The target, an alphaproteobacterial metallo-beta-lactamase-like C-terminal domain-containing protein, had the sequence: MLPGHRRPFHGLHTRAAELEDHHEQRCDLIRTACAVAPQTVADLVPVLFARKLDAHQMSFAFTETLAHVNRLVRRGELEPVLQDGFLAHRTSGSV

The starting design, an 85-residue helical minibinder, was: SKKALKKFKKDIKKLQKMVEDAEDNGADLKELQKIKKEAMKLLKQFAKLMEDSDFSDKEKKELYYGFRILGDLMYRLEILIDDNQ

This is the structural model for those sequences.
């Protein structure tokens, strides 16, 4: 059961690679960070990928971060806010 | 590397103008994809600059500032692309 669910890839057991396979966990991390304070897409990259990344890994990390942010915005779970000239995101459903 | 940082900052300003022009004047999907390709080139430039450990604290802040702008531009660009479909 579990083996059929898990991809055999990832040649290395890294924290970053594990986080890439957990879409809902990544969405939770973004919502939590954006609930504390507005975050730009760039701010969220290290939130999702806590390990040091090489140039190629950074490209994948950025693209994945952007995809999750866009998805959450389209779901109405994040909203854009302009902060210090940057387009940041905060978690919707304000208290 | 100082030269590469200066080029990155200049190219960020150029990309910003391209995205702003697309927002203000409209752009078809082909033009938006062309702008996205330029943005991806800048992301690669940034990633290479991040591998360089010789930057001062001030230069690292400048690099990160450009990265924040790039993230903003790529987000805005994806909205334009989605609106065009």
């Amino acid at each position: 059961m579990l083996p059929g669910h898990r991809r055999p890839f990832h040649g290395l057991h890294t924290r970053a690679a594990e986080l890439e396979d957990h879409h809902e966990q990544r969405c939770d991390l973004i919502r939590t960070a954006c609930a504390v304070a507005p975050q730009t897409v760039a701010d969220l990259v290290p939130v999702l990928f806590a390990r040091k990344l090489d140039a190629h890994q950074m490209s994948f990390a950025f693209t994945e971060t952007l995809a999750h942010v866009n998805r959450l915005v389209r779901r109405g779970e994040l909203e854009p806010v302009l902060q210090d000239g940057f387009l940041a995101h905060r978690t919707s459903g304000s208290v | 590397s100082k030269k590469a940082l200066k080029k990155f900052k200049k190219d960020i300003k150029k990309l910003q103008k391209m995205v702003e022009d697309a927002e203000d004047n409209g752009a078809d999907l082909k033009e938006l994809q062309k702008i996205k390709k330029e943005a991806m080139k800048l992301l690669k430039q940034f990633a290479k600059l991040m591998e360089d450990s010789d930057f001062s604290d001030k230069e690292k802040k400048e690099l990160y500032y450009g990265f924040r702008i790039l993230g903003d531009l790529m987000y805005r660009l994806e909205i334009l692309i989605d609106d065009n479909q």

The site comprised a hydrophobic helical face of the target (M58, F62, L66) and a nearby strand (F86, L87, H89), bordered by the charged D43 and R74 and a loop at K52 to D54. The binder engaged it through its second and third helices. All structures and binding effects described here were computed, not measured. Each step mutated the running best, which changed only when mutations were carried forward.

The first step was A47I/Y64M. In the binder, A47 on helix 2 lay against target A55 and M58, while Y64 on helix 3 hydrogen-bonded to target D43. In the model, the pair appeared to leave the binder worse at binding. No reliable pose emerged, so crowding by the larger isoleucine remained a conjecture.

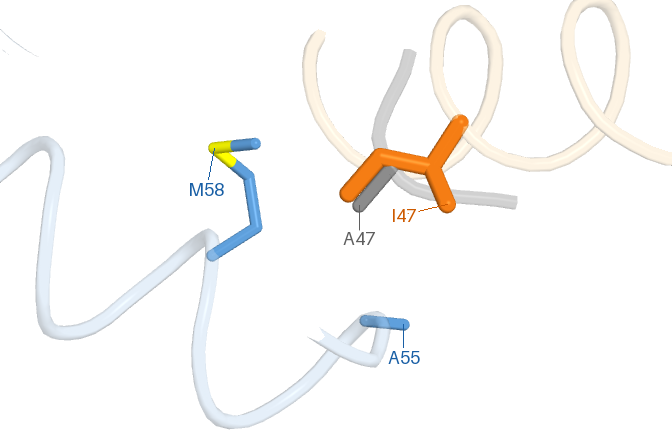
A47I beside target A55 and M58, with the old side chain gray, the new one orange and target residues blue. Each close-up shows one of several predicted models, with close polar atoms joined by dashes; the text follows the consensus of the predictions, so the two can differ.

E51L/Y64F replaced two residues that hydrogen-bonded to the target, at the A55 backbone and D43 respectively. The variant showed essentially unchanged predicted binding. L51 now touched target D54 and F64 touched target A42, suggesting that packing could substitute for these bonds.

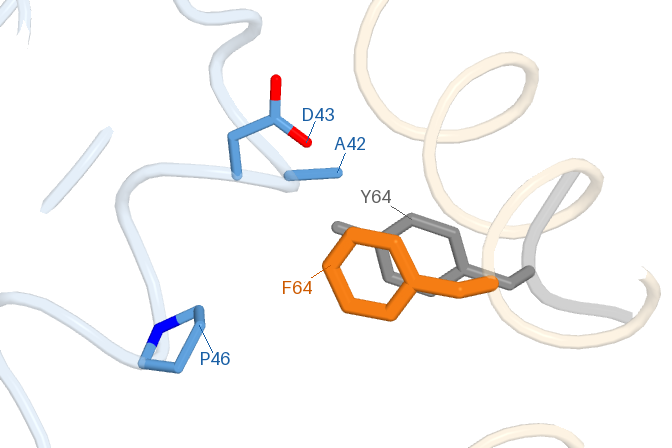
Y64F with target A42, D43 and P46.

Y75R altered a helix 3 tyrosine surrounded by target V41, L66, V69, L87 and H89. Afterwards, the computed affinity was about the same. Arginine kept these partners except V69 and hydrogen-bonded to target N70 and H89, while binder D72 engaged the strand, perhaps offsetting the lost ring.

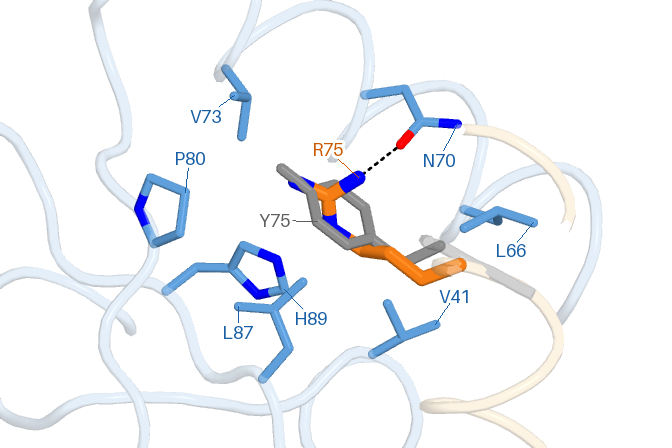
Y75R among target V41, L66, N70, L87 and H89.

L43I/E62A changed a leucine touching target S59 and F62 and a glutamate without a lasting target contact. When the pair was introduced, modelled binding improved, and both mutations were carried forward. I43 lay against target M58 and F62, binder K44 reached target S59, and binder D72 bonded to the target's L87 backbone. Binder A62 stayed uninvolved, so a better hydrophobic fit at 43 seemed the likelier cause, although neither mutation was tested alone.

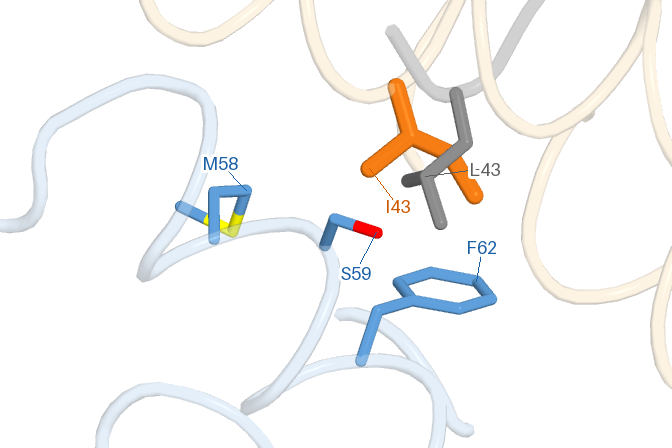
L43I with target M58, S59 and F62.

Y65W/Y75W enlarged two binder aromatics, the first contacting target F86 and the second target L66, N70, L87 and H89. The model indicated a poorer binder. W65 retained F86 and W75 additionally reached target V69 and V73, but binder D72 lost its backbone bond. The bulkier rings may have nudged helix 3 away from the strand.

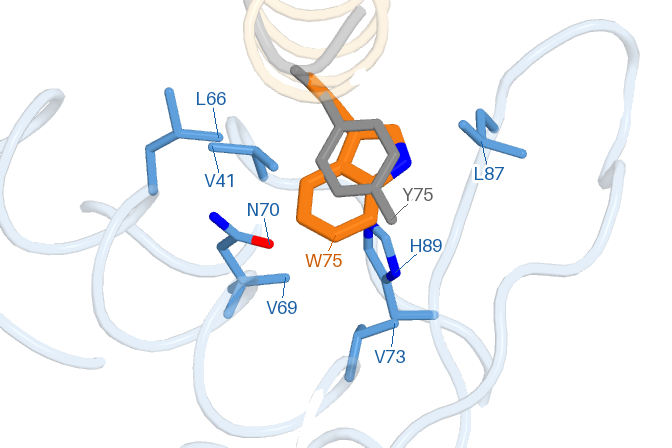
Y75W among target L66, V69, N70, V73, L87 and H89.

D82E lengthened the binder acid that formed a salt bridge with target R74. This variant showed similar predicted binding. E82 held no persistent contact, while binder F46 met target M58; the bridge was presumably either dispensable or compensated.

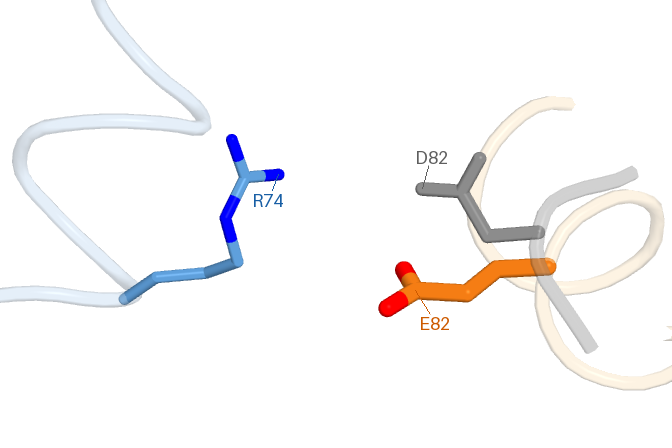
D82E with target R74.

I43V/A47I/E78D changed residues contacting target M58 and F62, A55 and M58, and L66, respectively. After these mutations, the expected affinity was far lower, and the binder could not be placed reliably. Shortening two side chains while enlarging the alanine plausibly spoiled the fit.

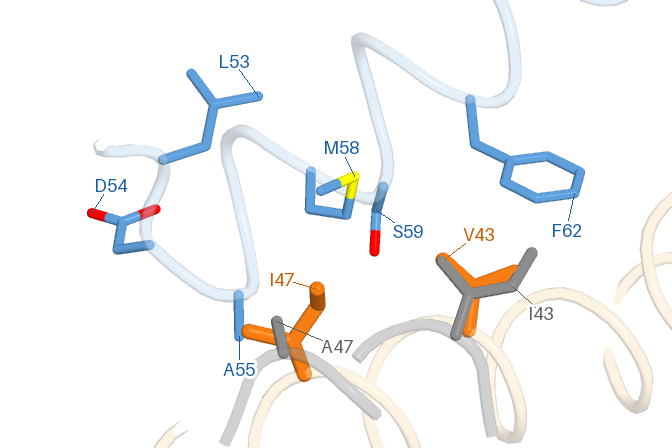
A47I and I43V with target A55, M58, S59 and F62.

A47V/L70M replaced the same alanine, beside target A55 and M58, and a leucine that only grazed target F62. With both in the running best, predicted binding declined sharply. V47 added target D54 and M70 settled against F62, but binder K44 lost target S59. Every variant enlarging A47 had fared worse, suggesting little room there, though each carried other mutations.

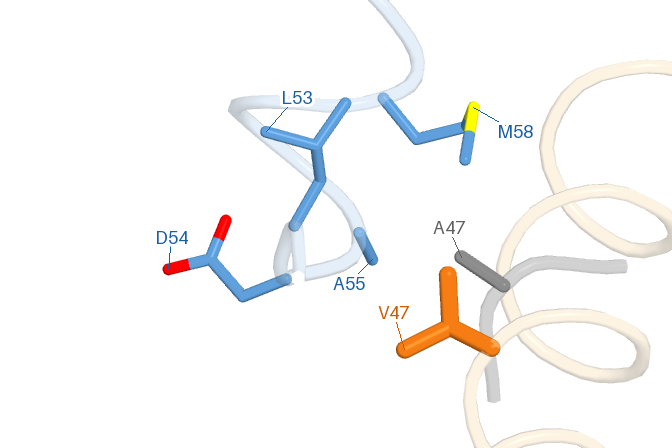
A47V with target L53, D54, A55 and M58.

Y65N/E78Q altered helix 3 residues resting on target F86 and L66. In the model, the binder appeared neither better nor worse. Both amides made only marginal contact, and binder F46 gained target M58, so neither original side chain seemed essential.

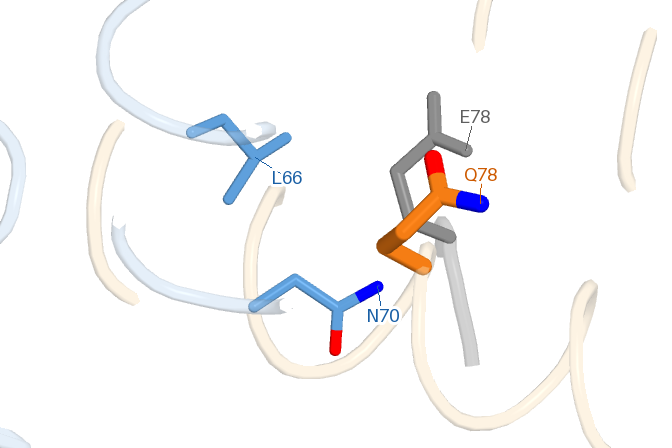
E78Q with target L66 and N70.

E51N shortened and neutralized a helix 2 glutamate that by then merely brushed target D54. The variant showed improved predicted binding and became the running best. N51 lay against target K52 and hydrogen-bonded to the L53 backbone, while binder F46 gained target M58 and binder A47 lost target A55. The short amide probably suited the loop backbone and avoided placing an acid near D54.

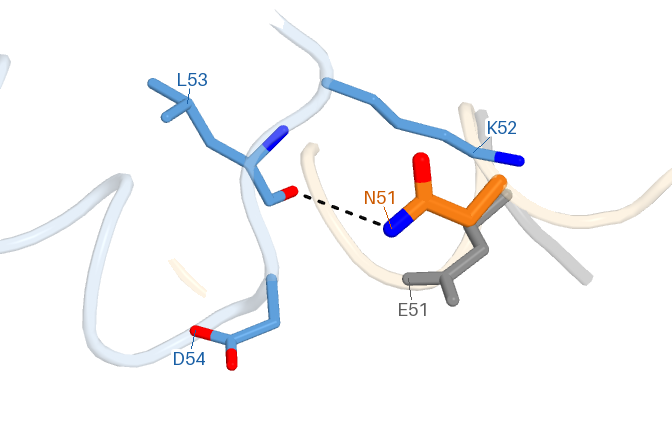
E51N beside target K52, L53 and D54.

I43L/M74L changed two residues sharing target F62, with I43 also touching target M58 and M74 target L66. The computed affinity was then lower. L43 kept its partners, but L74 lost L66, and binder R68 and D72 lost some packing. Side-chain shape, beyond hydrophobicity alone, apparently mattered around F62.

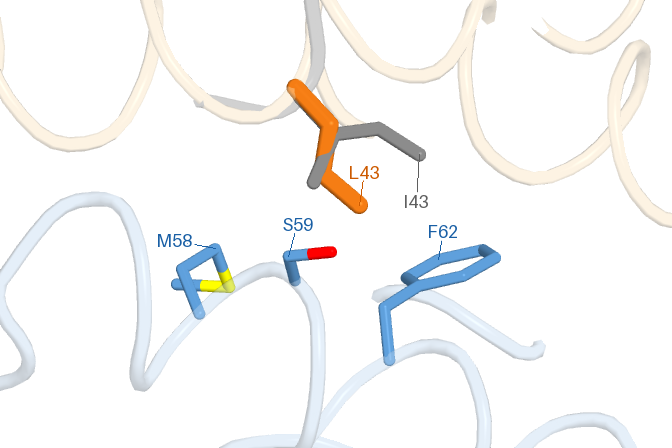
I43L with target M58, S59 and F62.

K44M/D72N/E78Q neutralized three binder residues: K44 touched target A55 and S59, D72 held target F86 and L87, and E78 touched target L66. On their introduction, modelled binding improved, and all three mutations were kept. M44 added target H56, N72 preserved the L87 backbone bond, and Q78 made only light contact. Binder Y75 also gained target V41, and binder D82 bonded to target N70. Neutral side chains may have been cheaper to bury, but their contributions were not separated.

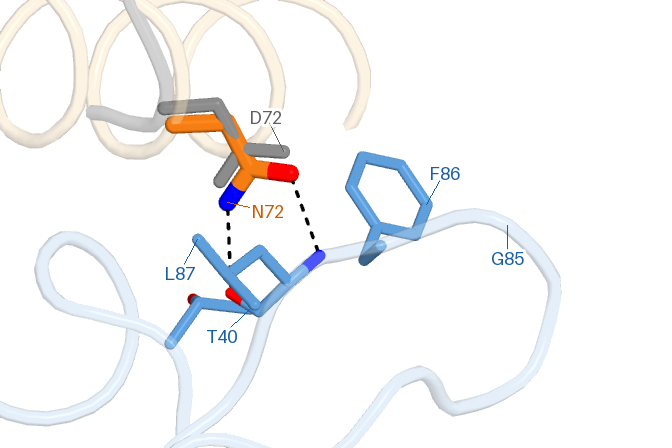
D72N with target T40, G85, F86 and L87.

Y64R removed a tyrosine hydrogen-bonded to target D43 and the A42 backbone. It appeared to leave modelled binding much as before. R64 found no stable partner despite the nearby acid, implying that the tyrosine's bonds contributed little.

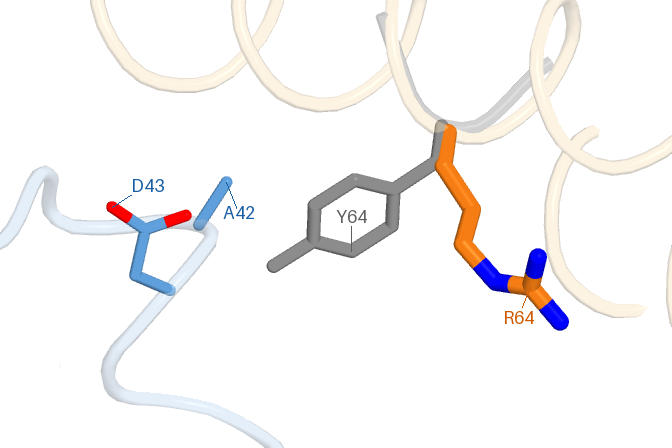
Y64R with target A42 and D43.

I69D replaced a helix 3 isoleucine lying against target F86. The variant showed greatly reduced predicted binding. D69 scarcely reached the ring, binder Y65 lost it, and binder R68 lost target A42 and its salt bridge to D43. A carboxylate beside the aromatic surface probably unsettled the whole patch.

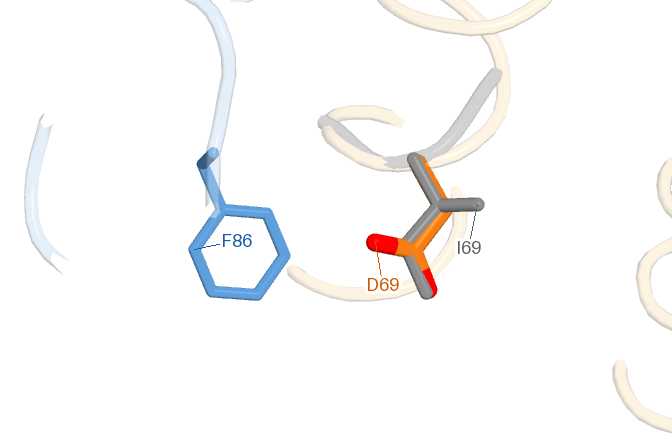
I69D with target F86.

N51Y/R68K changed the asparagine at target K52 and L53 and the arginine that touched target A42 and F86 and paired with D43. Afterwards, the expected affinity was lower. Both replacements kept their packing, but the backbone bond and salt bridge disappeared, suggesting that polar geometry mattered and that positive charge alone was insufficient.

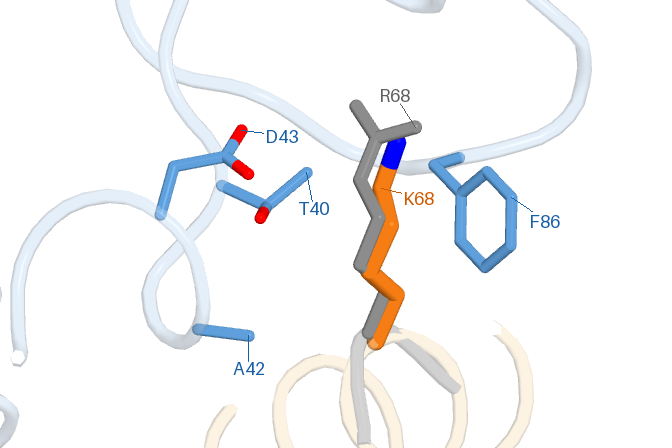
R68K with target T40, A42, D43 and F86.

I43L/M44Q altered helix 2 neighbours, one contacting target M58 and F62, the other target A55, H56 and S59. When they entered the running best, predicted binding declined. L43 kept its partners and Q44 bonded to S59 but lost H56, while binder R68 and M74 lost target A42 and L66 respectively. The new bond seemingly could not repay the poorer packing.

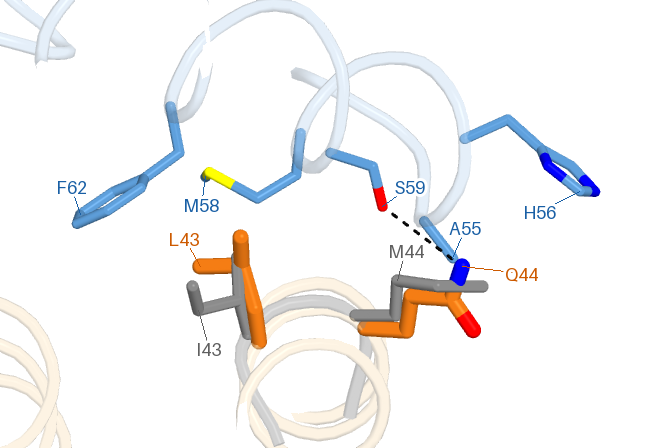
M44Q and I43L with target A55, H56, M58, S59 and F62.

N72F replaced the asparagine that touched target F86 and L87 and bonded to the L87 backbone. In the model, it left the binder far worse at binding. F72 retained only packing against L87, while binder Y75 lost target V41 and L66 and binder D82 lost target N70. The ring could not form the backbone bond and probably displaced this end of helix 3.

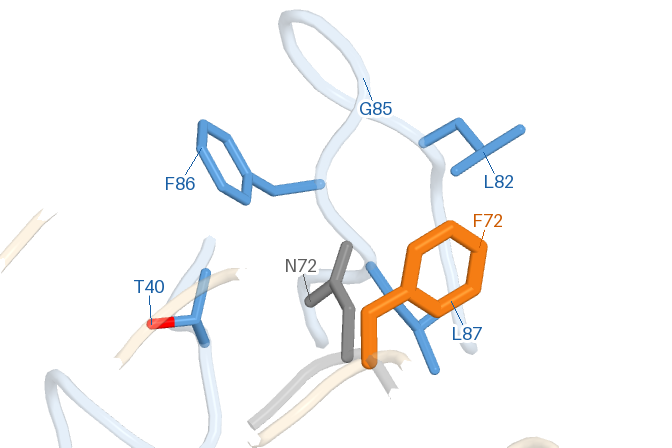
N72F with target G85, F86 and L87.

R68I/Q78M exchanged the arginine at target A42, D43 and F86 and a glutamine skimming target L66 and N70. The variant showed reduced computed binding. I68 touched target T40 and F86, and M78 sat more fully against L66 and N70, but the salt bridge was gone and binder Y75 lost target V41. Added hydrophobic contact apparently did not replace the ion pair.

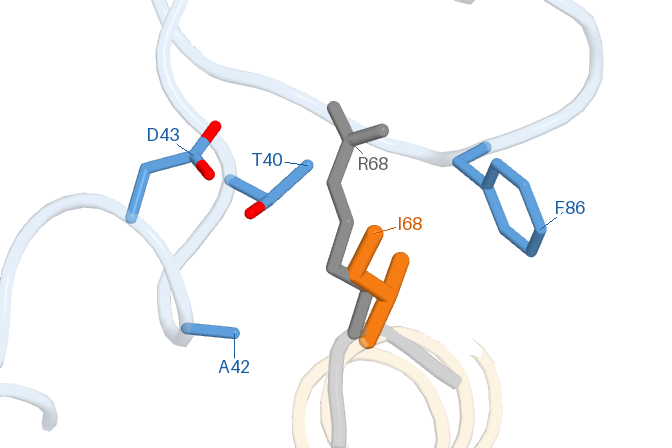
R68I with target T40, A42, D43 and F86.

I43V/N51H/M74Q changed two residues covering target M58, F62 and L66, together with the asparagine at the target loop. After these mutations, predicted affinity was far lower. H51 kept the bond to target L53 and V43 kept its partners, whereas Q74 lost L66. A smaller side chain and a polar one beside F62 plausibly weakened the hydrophobic centre, though no mutation could be singled out.

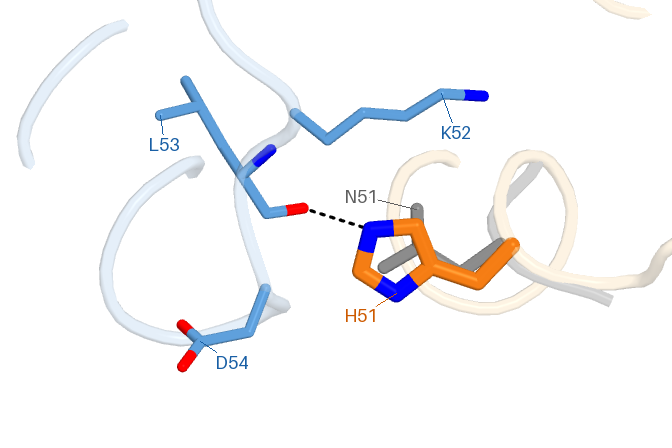
N51H with target K52, L53 and D54.

The overall best design carried L43I/K44M/E51N/E62A/D72N/E78Q and was predicted to bind far better than the start, with a confidently modelled interface. Its sequence was: SKKALKKFKKDIKKLQKMVEDAEDNGADLKELQKIKKEAMKLIMQFAKLMNDSDFSDKEKKALYYGFRILGNLMYRLQILIDDNQ

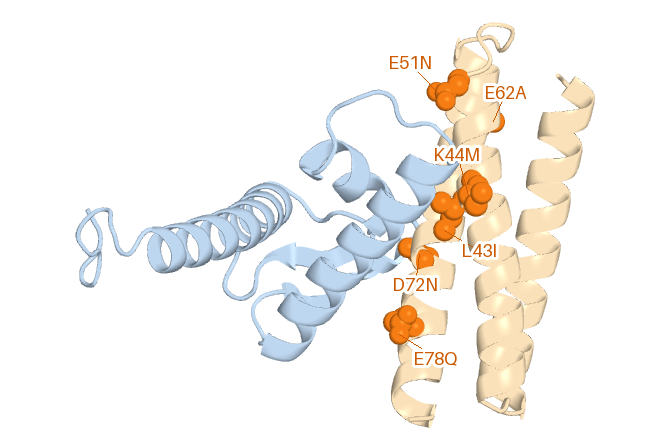
The final complex, with the target pale blue, the binder pale orange and side chains differing from the start as orange spheres.

Overall, the predictions favored a binder that covered target M58, F62 and L66 with well-fitted hydrophobic side chains (I43, F46, F67, M74 and Y75), placed M44 by target H56, and kept position 47 small. Target F86 called for a nonpolar neighbour such as binder I69. Around this core, they favored short amides at binder positions 51 and 72, bonded to the target backbone at L53 and L87, and arginine at 68, paired with target D43. Binder positions 64, 65, 78 and 82 tolerated some substitution, and 75 accepted arginine. The clearest features to avoid were an acid at 69 and an aromatic ring at 72; combined mutations also argued against bulk at 47, leucine or valine at 43, paired tryptophans at 65 and 75, and replacing R68 or M74.